# Tuning a nanobody against a Bacteroidota RING-type protein

A tryptophan sits on a strand of the target, with two more tryptophans nearby and a glutamate as its neighbor. Its large ring offers nonpolar surface, while its ring NH and backbone can form hydrogen bonds. The target is a RING-type domain-containing protein from Bacteroidota, possibly just one domain of it, and the binder is a nanobody.

Target: MAEVRIACPKCDWEPDGKPYWSCTCGHVWNTFDTGGRCPACKKQWEWTQCVVHAGGCLAMSPHLDWYRGLDEWLEEEISKIEVIVETS

Starting nanobody: EVQLVESGGGLVQAGESLRLSCAASGSIDDYYGMGWYRQPPGKQREGVAAINVQTGEDYAESVKGRFAISKANAKNTVYLQMNSLRPEDTAVYYCKVWLGRRPYWGQGTQVTVSS

Folding the sequences together gives this model.
């Protein structure tokens, strides 16, 4: 089953939905609600800090690396498209 | 290009304090994060403390309550105040900064804590 889950690529900590992340503009939000884009100033955060005090680690990792199983999910979705094209 | 110079290491007795400094090139206001890592003898490098835009200050459990990270923007310097030092804190301490997508490392400073 190809499911995408969100976890730190270094320590496997799973965010709990709370807004741990601040932008340089001062806005605080859950970065995973927006794919790393600050909703206030629109800055795209390509790197995401893990949260030690919530059970994570000190690593800062590429935001996309947090989406575990993404490649497998995309392969599944592409396979559905390829089947449709072949039968049309 | 980022230049980082650590200082303040040395030999101390258990229970004593040290303050490490990391002087950075350019303004540290432009950095997304700054932190301290350490490599104990015969072990892998491990995170100690970080201060960053996204999550603020955070510490490894083994040092929480004893170590404090801070920065002085006017001096382009990040500090690690190390109190109640223990022999297991013996390590080479490295400053690390994040400027955009790239981390940059200092050369390291030796801290040795004798019993």
């Amino acid at each position: 089953m190809a499911e995408v889950r969100i976890a730190c690529p270094k320590c496997d900590w799973e965010p709990d939905g709370k807004p741990y992340w601040s932008c340089t503009c001062g806005h605080v939000w859950n970065t995973f609600d927006t794919g790393g884009r600050c909703p206030a100033c629109k800055k795209q955060w390509e790197w995401t800090q893990c949260v030690v005090h919530a059970g994570g680690c000190l690593a800062m990792s590429p935001h996309l690396d947090w989406y575990r199983g993404l490649d497998e999910w995309l392969e599944e979705e592409i396979s559905k498209i390829e089947v449709i094209v072949e039968t049309s | 290009e980022v230049q980082l110079v650590e200082s303040g290491g040395g030999l101390v007795q258990a229970g004593e304090s040290l303050r490490l400094s990391c002087a950075a090139s350019g303004s540290i206001d432009d950095y997304y994060g700054m932190g301290w890592y350490r490599q104990p003898p015969g072990k892998q490098r491990e995170g100690v403390a970080a201060i960053n835009v996204q999550t603020g200050e955070d510490y490894a459990e083994s040092v929480k309550g004893r170590f404090a990270i801070s920065k002085a923007n006017a001096k382009n310097t990040v500090y690690l105040q190390m109190n109640s030092l223990r022999p297991e804190d013996t390590a080479v301490y490295y400053c690390k900064v994040w400027l955009g997508r790239r981390p940059y490392w200092g050369q390291g400073t030796q801290v040795t804590v004798s019993s």

Numbering runs sequentially along each chain, with no antibody scheme. Every structure and effect here comes from comparing computed models, and nothing is measured.

That tryptophan is target W47. At the start, the binder's CDR2 lies along target W45, Q49 and V52, with Q54 reaching target W21 and S22. In CDR1, Y32 meets target K43 and W45. In CDR3, W98 rests on target M60 and R101 pairs with target E46. Each swap changes the binder and is compared with the running best.

## G100A

Q: Would G100A make a stronger or a weaker candidate for binding the target?

A: Stronger, the model suggests. In CDR3, G100 only grazes target W47, whereas A100 hydrogen-bonds to it through its own backbone. Binder Y32 trades its bond to target K43 for one to the E46 backbone and settles against W47 and M60, while binder R101 loses its salt bridge. Alanine is less flexible than glycine and may steady the loop. G100A is carried forward.

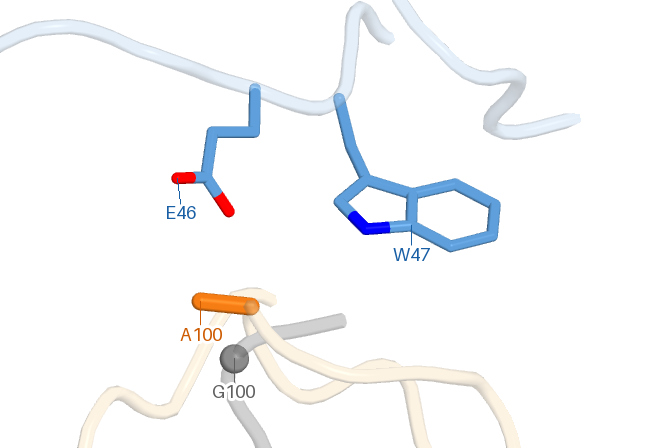
G100A beside target E46 and W47, with the old side chain gray, the new one orange and the target's residues blue. These views use one predicted model apiece and draw its polar contacts as dashes; the text goes by what most predictions agree on, which may be fewer bonds.

## T55L

Q: Does T55L give better predicted affinity than the running best has?

A: No, far poorer. T55 in CDR2 rests against target Q49, and with leucine the model cannot place the binder reliably. Leucine is longer and lacks threonine's hydroxyl, so it may be a poor neighbor for that polar amide.

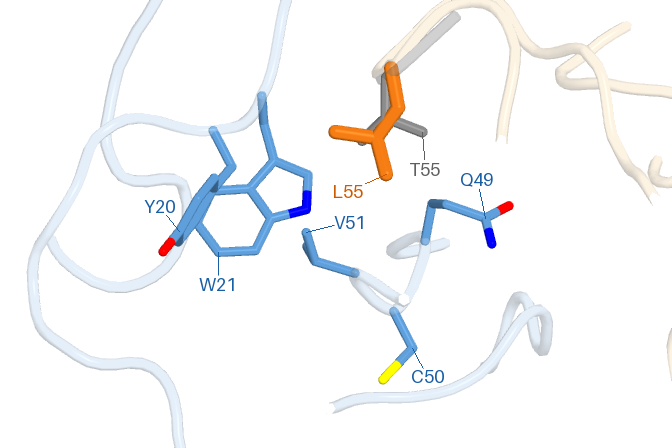
T55L with target Y20, Q49 and V51.

## T55L/W98D

Q: Could you tell me whether T55L/W98D improves the modelled affinity?

A: No, it drops sharply, and no dependable complex emerges. Besides changing the neighbor of target Q49, this design removes the CDR3 ring that lies against target W47 and M60. T55L alone already does great harm, so little can be learned about W98D here.

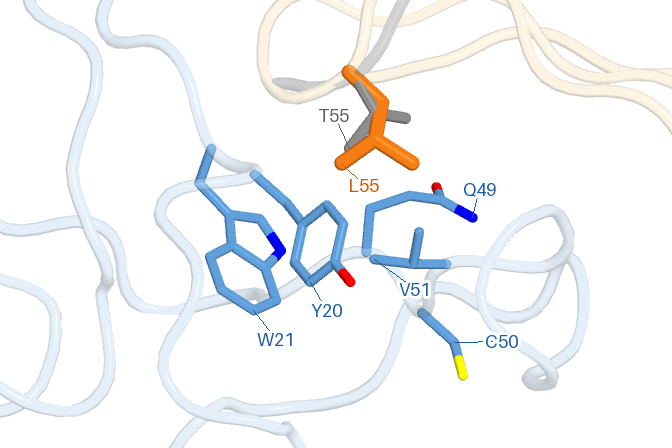
The T55L swap near target Y20, Q49 and V51.

## G33S/T55L

Q: True or false: G33S/T55L would boost the predicted affinity.

A: False; it goes far down, and the binder's placement is uncertain. G33 in CDR1 has no steady target contact to lose. Serine evidently does not rescue the leucine beside target Q49, but its own effect is hidden.

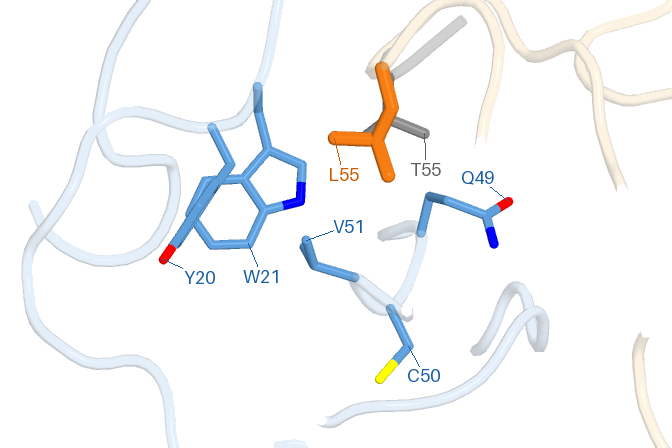
The T55L swap among target W21, Q49 and V51.

## Y32L

Q: Is the Y32L variant expected to bind more strongly or more weakly?

A: More weakly, it seems. Y32 lies against target W45, W47 and M60 and hydrogen-bonds to the E46 backbone. Leucine only brushes W45 and M60. It is shorter and has no polar tip, which suggests that nonpolar character alone is not enough here.

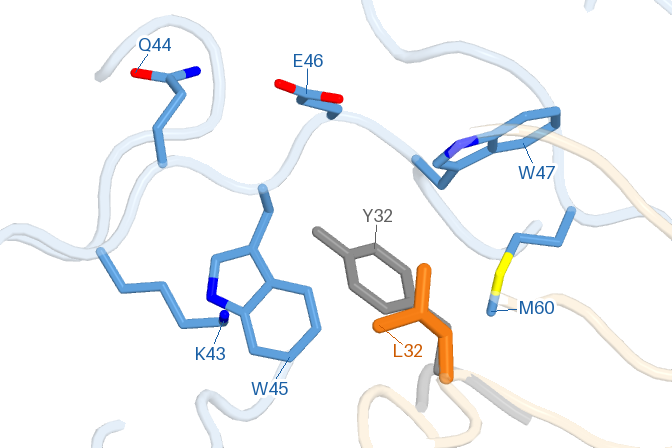
Y32L with target W45, E46, W47 and M60.

## W98D

Q: Does W98D give this binder better computed affinity?

A: No, poorer. W98 covers target W47 and M60 and hydrogen-bonds to the M60 backbone, while aspartate scarcely reaches M60. Binder R101 gains contact with target W47, but binder Y32 and A100 lose their hydrogen bonds, and Y32 leaves target W45. A small, charged side chain probably cannot replace a broad ring on this nonpolar patch.

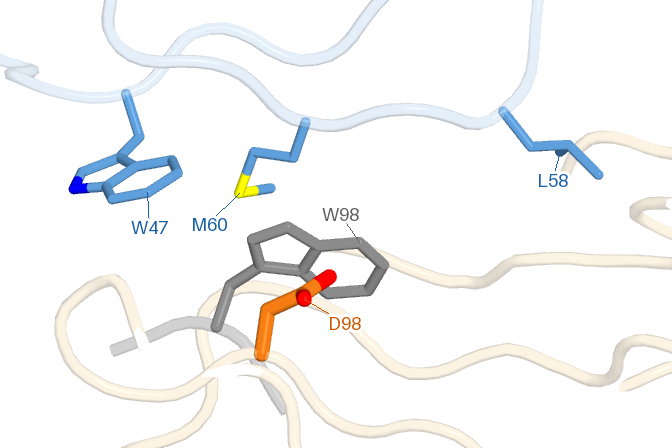
W98D with target W47, L58 and M60.

## V53F/Q54H

Q: Please tell me, does V53F/Q54H improve the predicted affinity?

A: No, it falls steeply, and the model finds no convincing fit. In CDR2, V53 nestles against target T24 and W45. Q54 touches target W21, W45 and Q49, pairs backbone to backbone with S22, and bonds to the backbones of W47 and Q49. Phenylalanine may crowd the site, or histidine may miss the bonds that glutamine's flexible amide makes; the two cannot be separated.

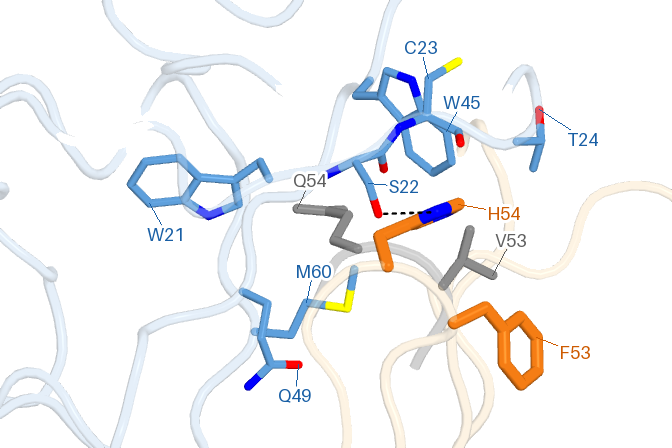
V53F/Q54H with target W21, S22, T24, W45 and Q49.

## Y32E/D58L

Q: True or false: Y32E/D58L would raise the modelled affinity.

A: True, it goes up. E32 keeps tyrosine's contacts with target W45 and W47 and its bond to the E46 backbone, leaves M60, and adds a bond to the W47 backbone. In CDR2, leucine gives up aspartate's bonds to the backbones of target V52 and H53, resting instead against Q49 and V52. Binder V53 gains target C23, while binder Q54 loses its packing with target Q49. This design alone cannot say which swap helps, and both are carried forward.

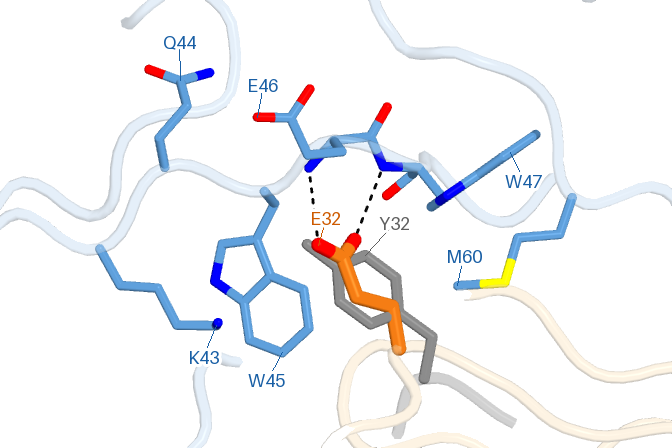
The Y32E swap with target K43, W45, E46 and W47.

## L58I/W98M

Q: Would L58I/W98M be a stronger or a weaker candidate?

A: Far weaker, by prediction, with no settled binding position. Isoleucine branches closer to the backbone than leucine, which could disturb the fit against target Q49 and V52. Methionine lacks the flat ring that W98 sets against target W47 and M60. Either swap could be responsible.

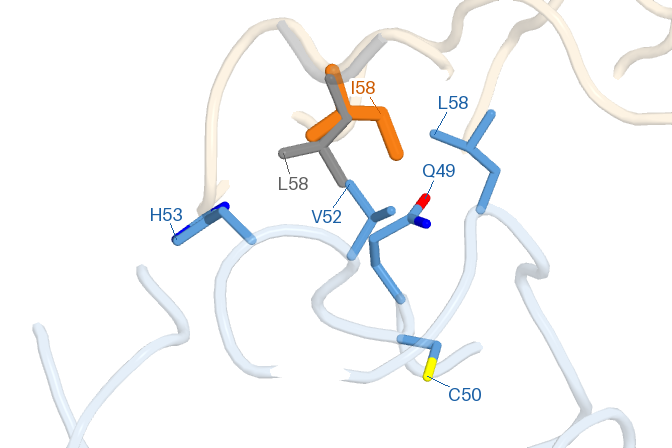
L58I laid onto the earlier design's pose, with target Q49, V52 and H53.

## E32I

Q: Does E32I give better predicted affinity than the running best has?

A: No, much poorer, and the docking becomes unreliable. Isoleucine's side chain cannot form hydrogen bonds like those E32 makes to the backbones of target E46 and W47. As with leucine earlier, a purely nonpolar residue seems ill suited here.

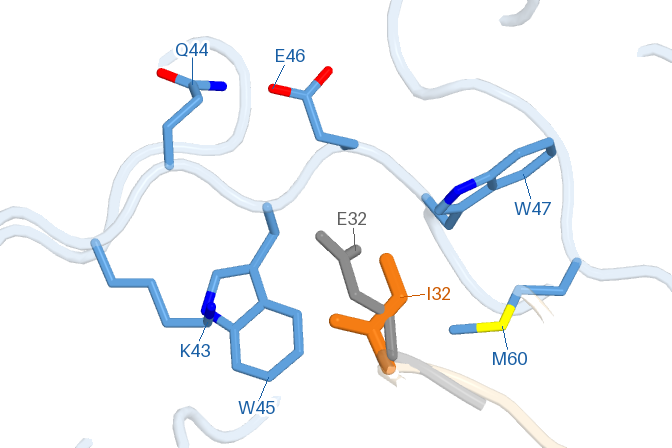
E32I laid onto the earlier design's pose, with target W45, E46 and W47.

## E32Y/L99Y

Q: I'd be obliged to know whether E32Y/L99Y improves the expected affinity.

A: No, it drops a long way, leaving no trustworthy complex. Tyrosine replaces both the glutamate beside target E46 and W47 and the CDR3 leucine whose backbone bonds to W47. Earlier designs tolerate Y32, which casts suspicion on L99Y, but that swap is not tested alone.

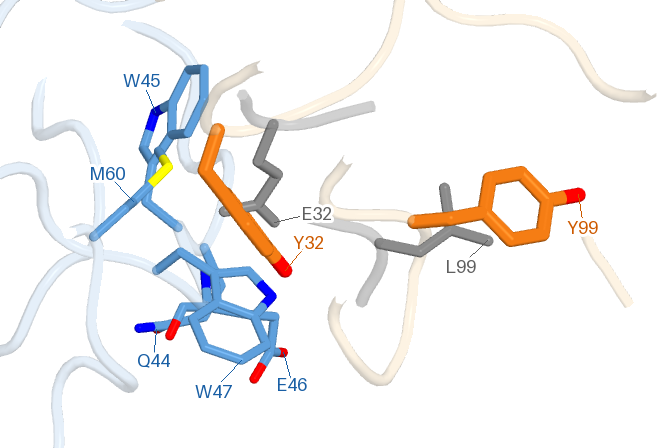
E32Y/L99Y laid onto the earlier design's pose, with target W45, E46, W47 and M60.

## E32W/W98F

Q: True or false: E32W/W98F would boost the computed affinity.

A: False; it goes far down, and the model cannot settle on an arrangement. Tryptophan puts bulk where glutamate bonds to the backbones of target E46 and W47. Phenylalanine keeps a ring for target W47 and M60, but a smaller one with no NH to donate a hydrogen bond. The blame cannot be divided.

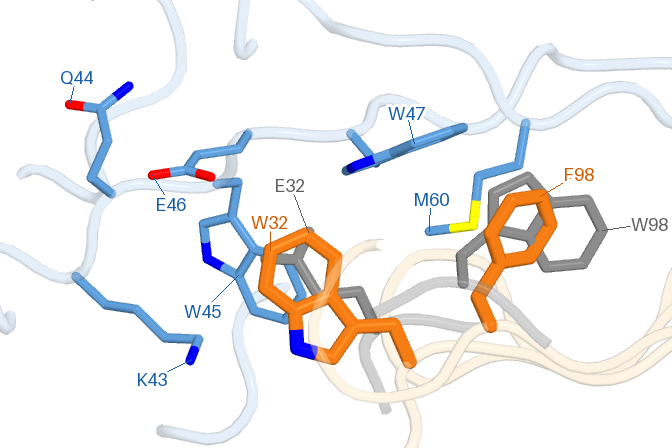
E32W/W98F with target W45, E46, W47 and M60.

## L58D

Q: Is the L58D variant predicted to be a stronger or a weaker binder?

A: Stronger, it seems. The restored aspartate leaves target Q49, stays against V52 and hydrogen-bonds to H53. Binder E32 trades its bonds to the target backbone for a salt bridge with K43 and a side-chain bond to W47. Framework Y37 bonds to the backbone of the target's own L58, while binder N52 loses touch with target M60.

L58D is carried forward. The running best now differs from the G100A design only by Y32E, so the glutamate earns credit for the earlier gain.

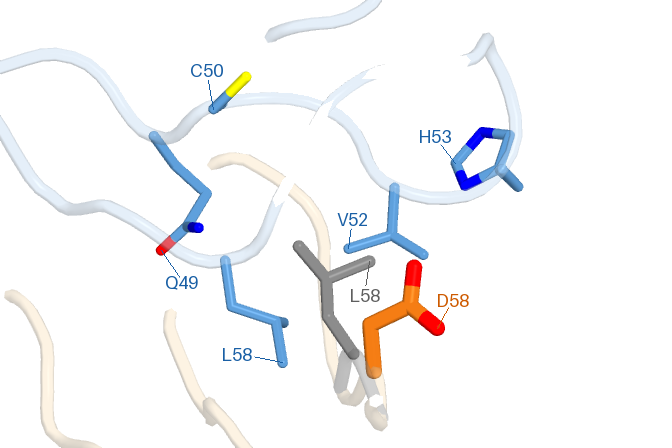
L58D with target Q49, V52 and H53.

## T55L, with E32 in place

Q: Does T55L give better modelled affinity in this setting?

A: No, far poorer. This time the complex holds together, with leucine touching target Y20 and V51 as well as Q49, while binder W98 loses contact with target S61. These contacts do not explain so large a drop, but they show that touching more of the target need not help.

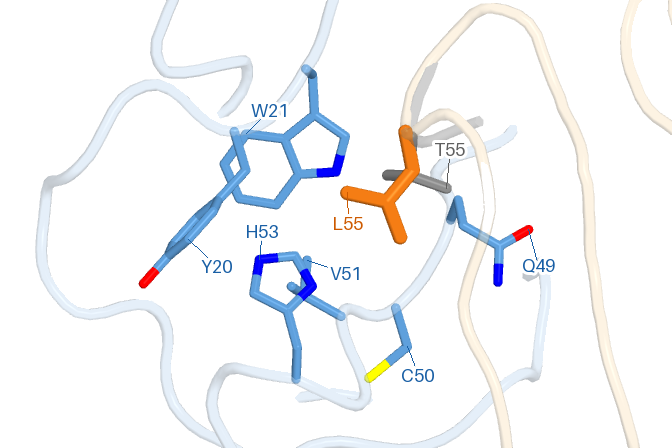
T55L with target Y20, Q49, V51 and H53.

## G33S

Q: Can you tell me whether G33S on its own improves the predicted affinity?

A: No, it drops sharply. Glycine skims target W47 and M60, and serine just as lightly skims Q49 and M60. The larger changes are nearby: binder E32 loses its bond and packing with target W47, and binder Y37 slips off target M60, although binder D58 gains a bond to the target V52 backbone. Even a small side chain may displace its neighbors here.

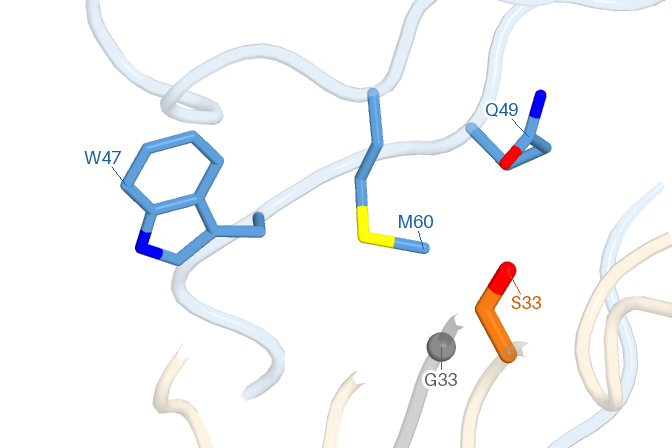
G33S with target W47, Q49 and M60.

## N52M

Q: True or false: N52M would raise the expected affinity.

A: False; it falls a long way, and no reliable placement is found. N52 in CDR2 leans on target W47 and hydrogen-bonds to Q49. Methionine is longer and has no amide, so it probably forfeits the bond and crowds the space.

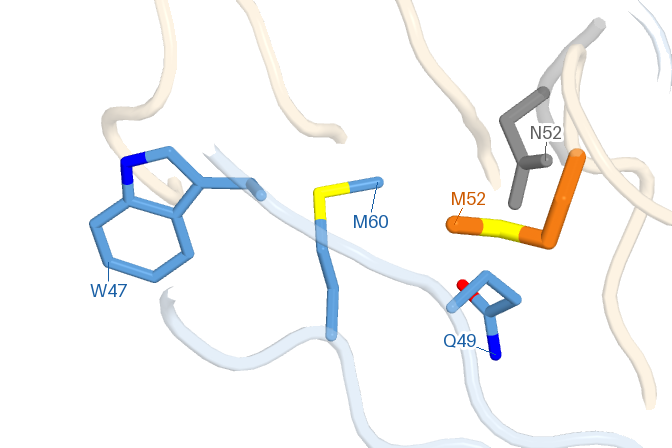
N52M with target W47, Q49 and M60.

## G33K/Q54D

Q: Would G33K/Q54D make a stronger or a weaker candidate?

A: Much weaker, the model suggests, with no clear way to dock. Lysine adds a long, charged chain where even serine is costly. Aspartate is shorter than Q54 and cannot donate hydrogen bonds to the backbones of target W47 and Q49. Either change could account for the loss.

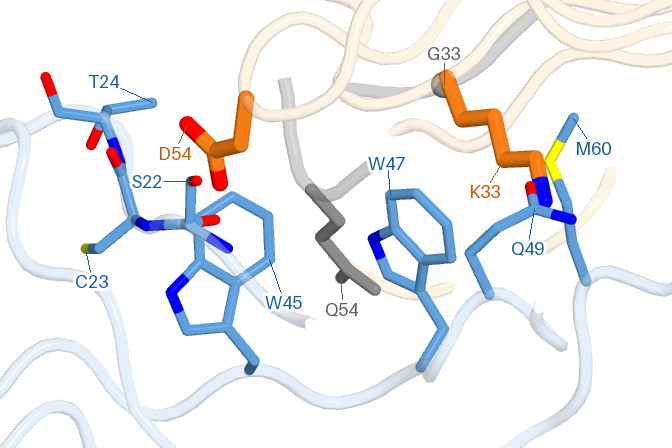
G33K/Q54D laid onto the earlier design's pose, with target S22, W45, W47, Q49 and M60.

## What the target asks of a binder

The best design overall carries Y32E/G100A. It is predicted to bind far better than the start, and its interface is modelled with confidence.

Final nanobody: EVQLVESGGGLVQAGESLRLSCAASGSIDDYEGMGWYRQPPGKQREGVAAINVQTGEDYAESVKGRFAISKANAKNTVYLQMNSLRPEDTAVYYCKVWLARRPYWGQGTQVTVSS

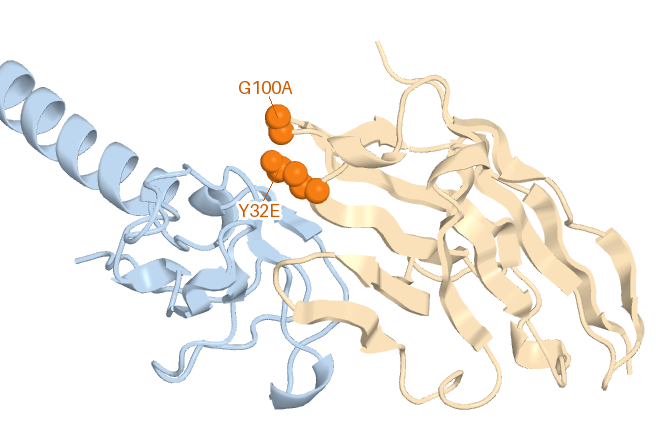
The whole final complex, with the target pale blue, the binder pale orange and the side chains that differ from the start as orange spheres.

The predictions favor a binder that surrounds target W47 with well-placed polar groups and a broad ring. Glutamate suits binder position 32, where it pairs with target K43 and bonds to W47. Tryptophan suits position 98, covering target W47 and M60 through P62. Alanine is preferred to glycine at 100, perhaps for loop shape, as it makes no notable contact in the final complex.

In CDR2, the predictions favor keeping asparagine at 52 and threonine at 55 beside target Q49, and aspartate at 58 beside target V52 and H53. V53 and the richly bonded Q54 also look worth keeping, though neither is changed alone. Binder Y37 and K96 against target M60, and binder R101 paired with target E46, complete the interface but are untested.

The models argue against purely nonpolar side chains at binder positions 32, 52 and 55, a small acid at 98, and anything larger than glycine at 33. Despite the site's tryptophans, extra nonpolar bulk appears to be a poor substitute for a hydrogen bond in the right place.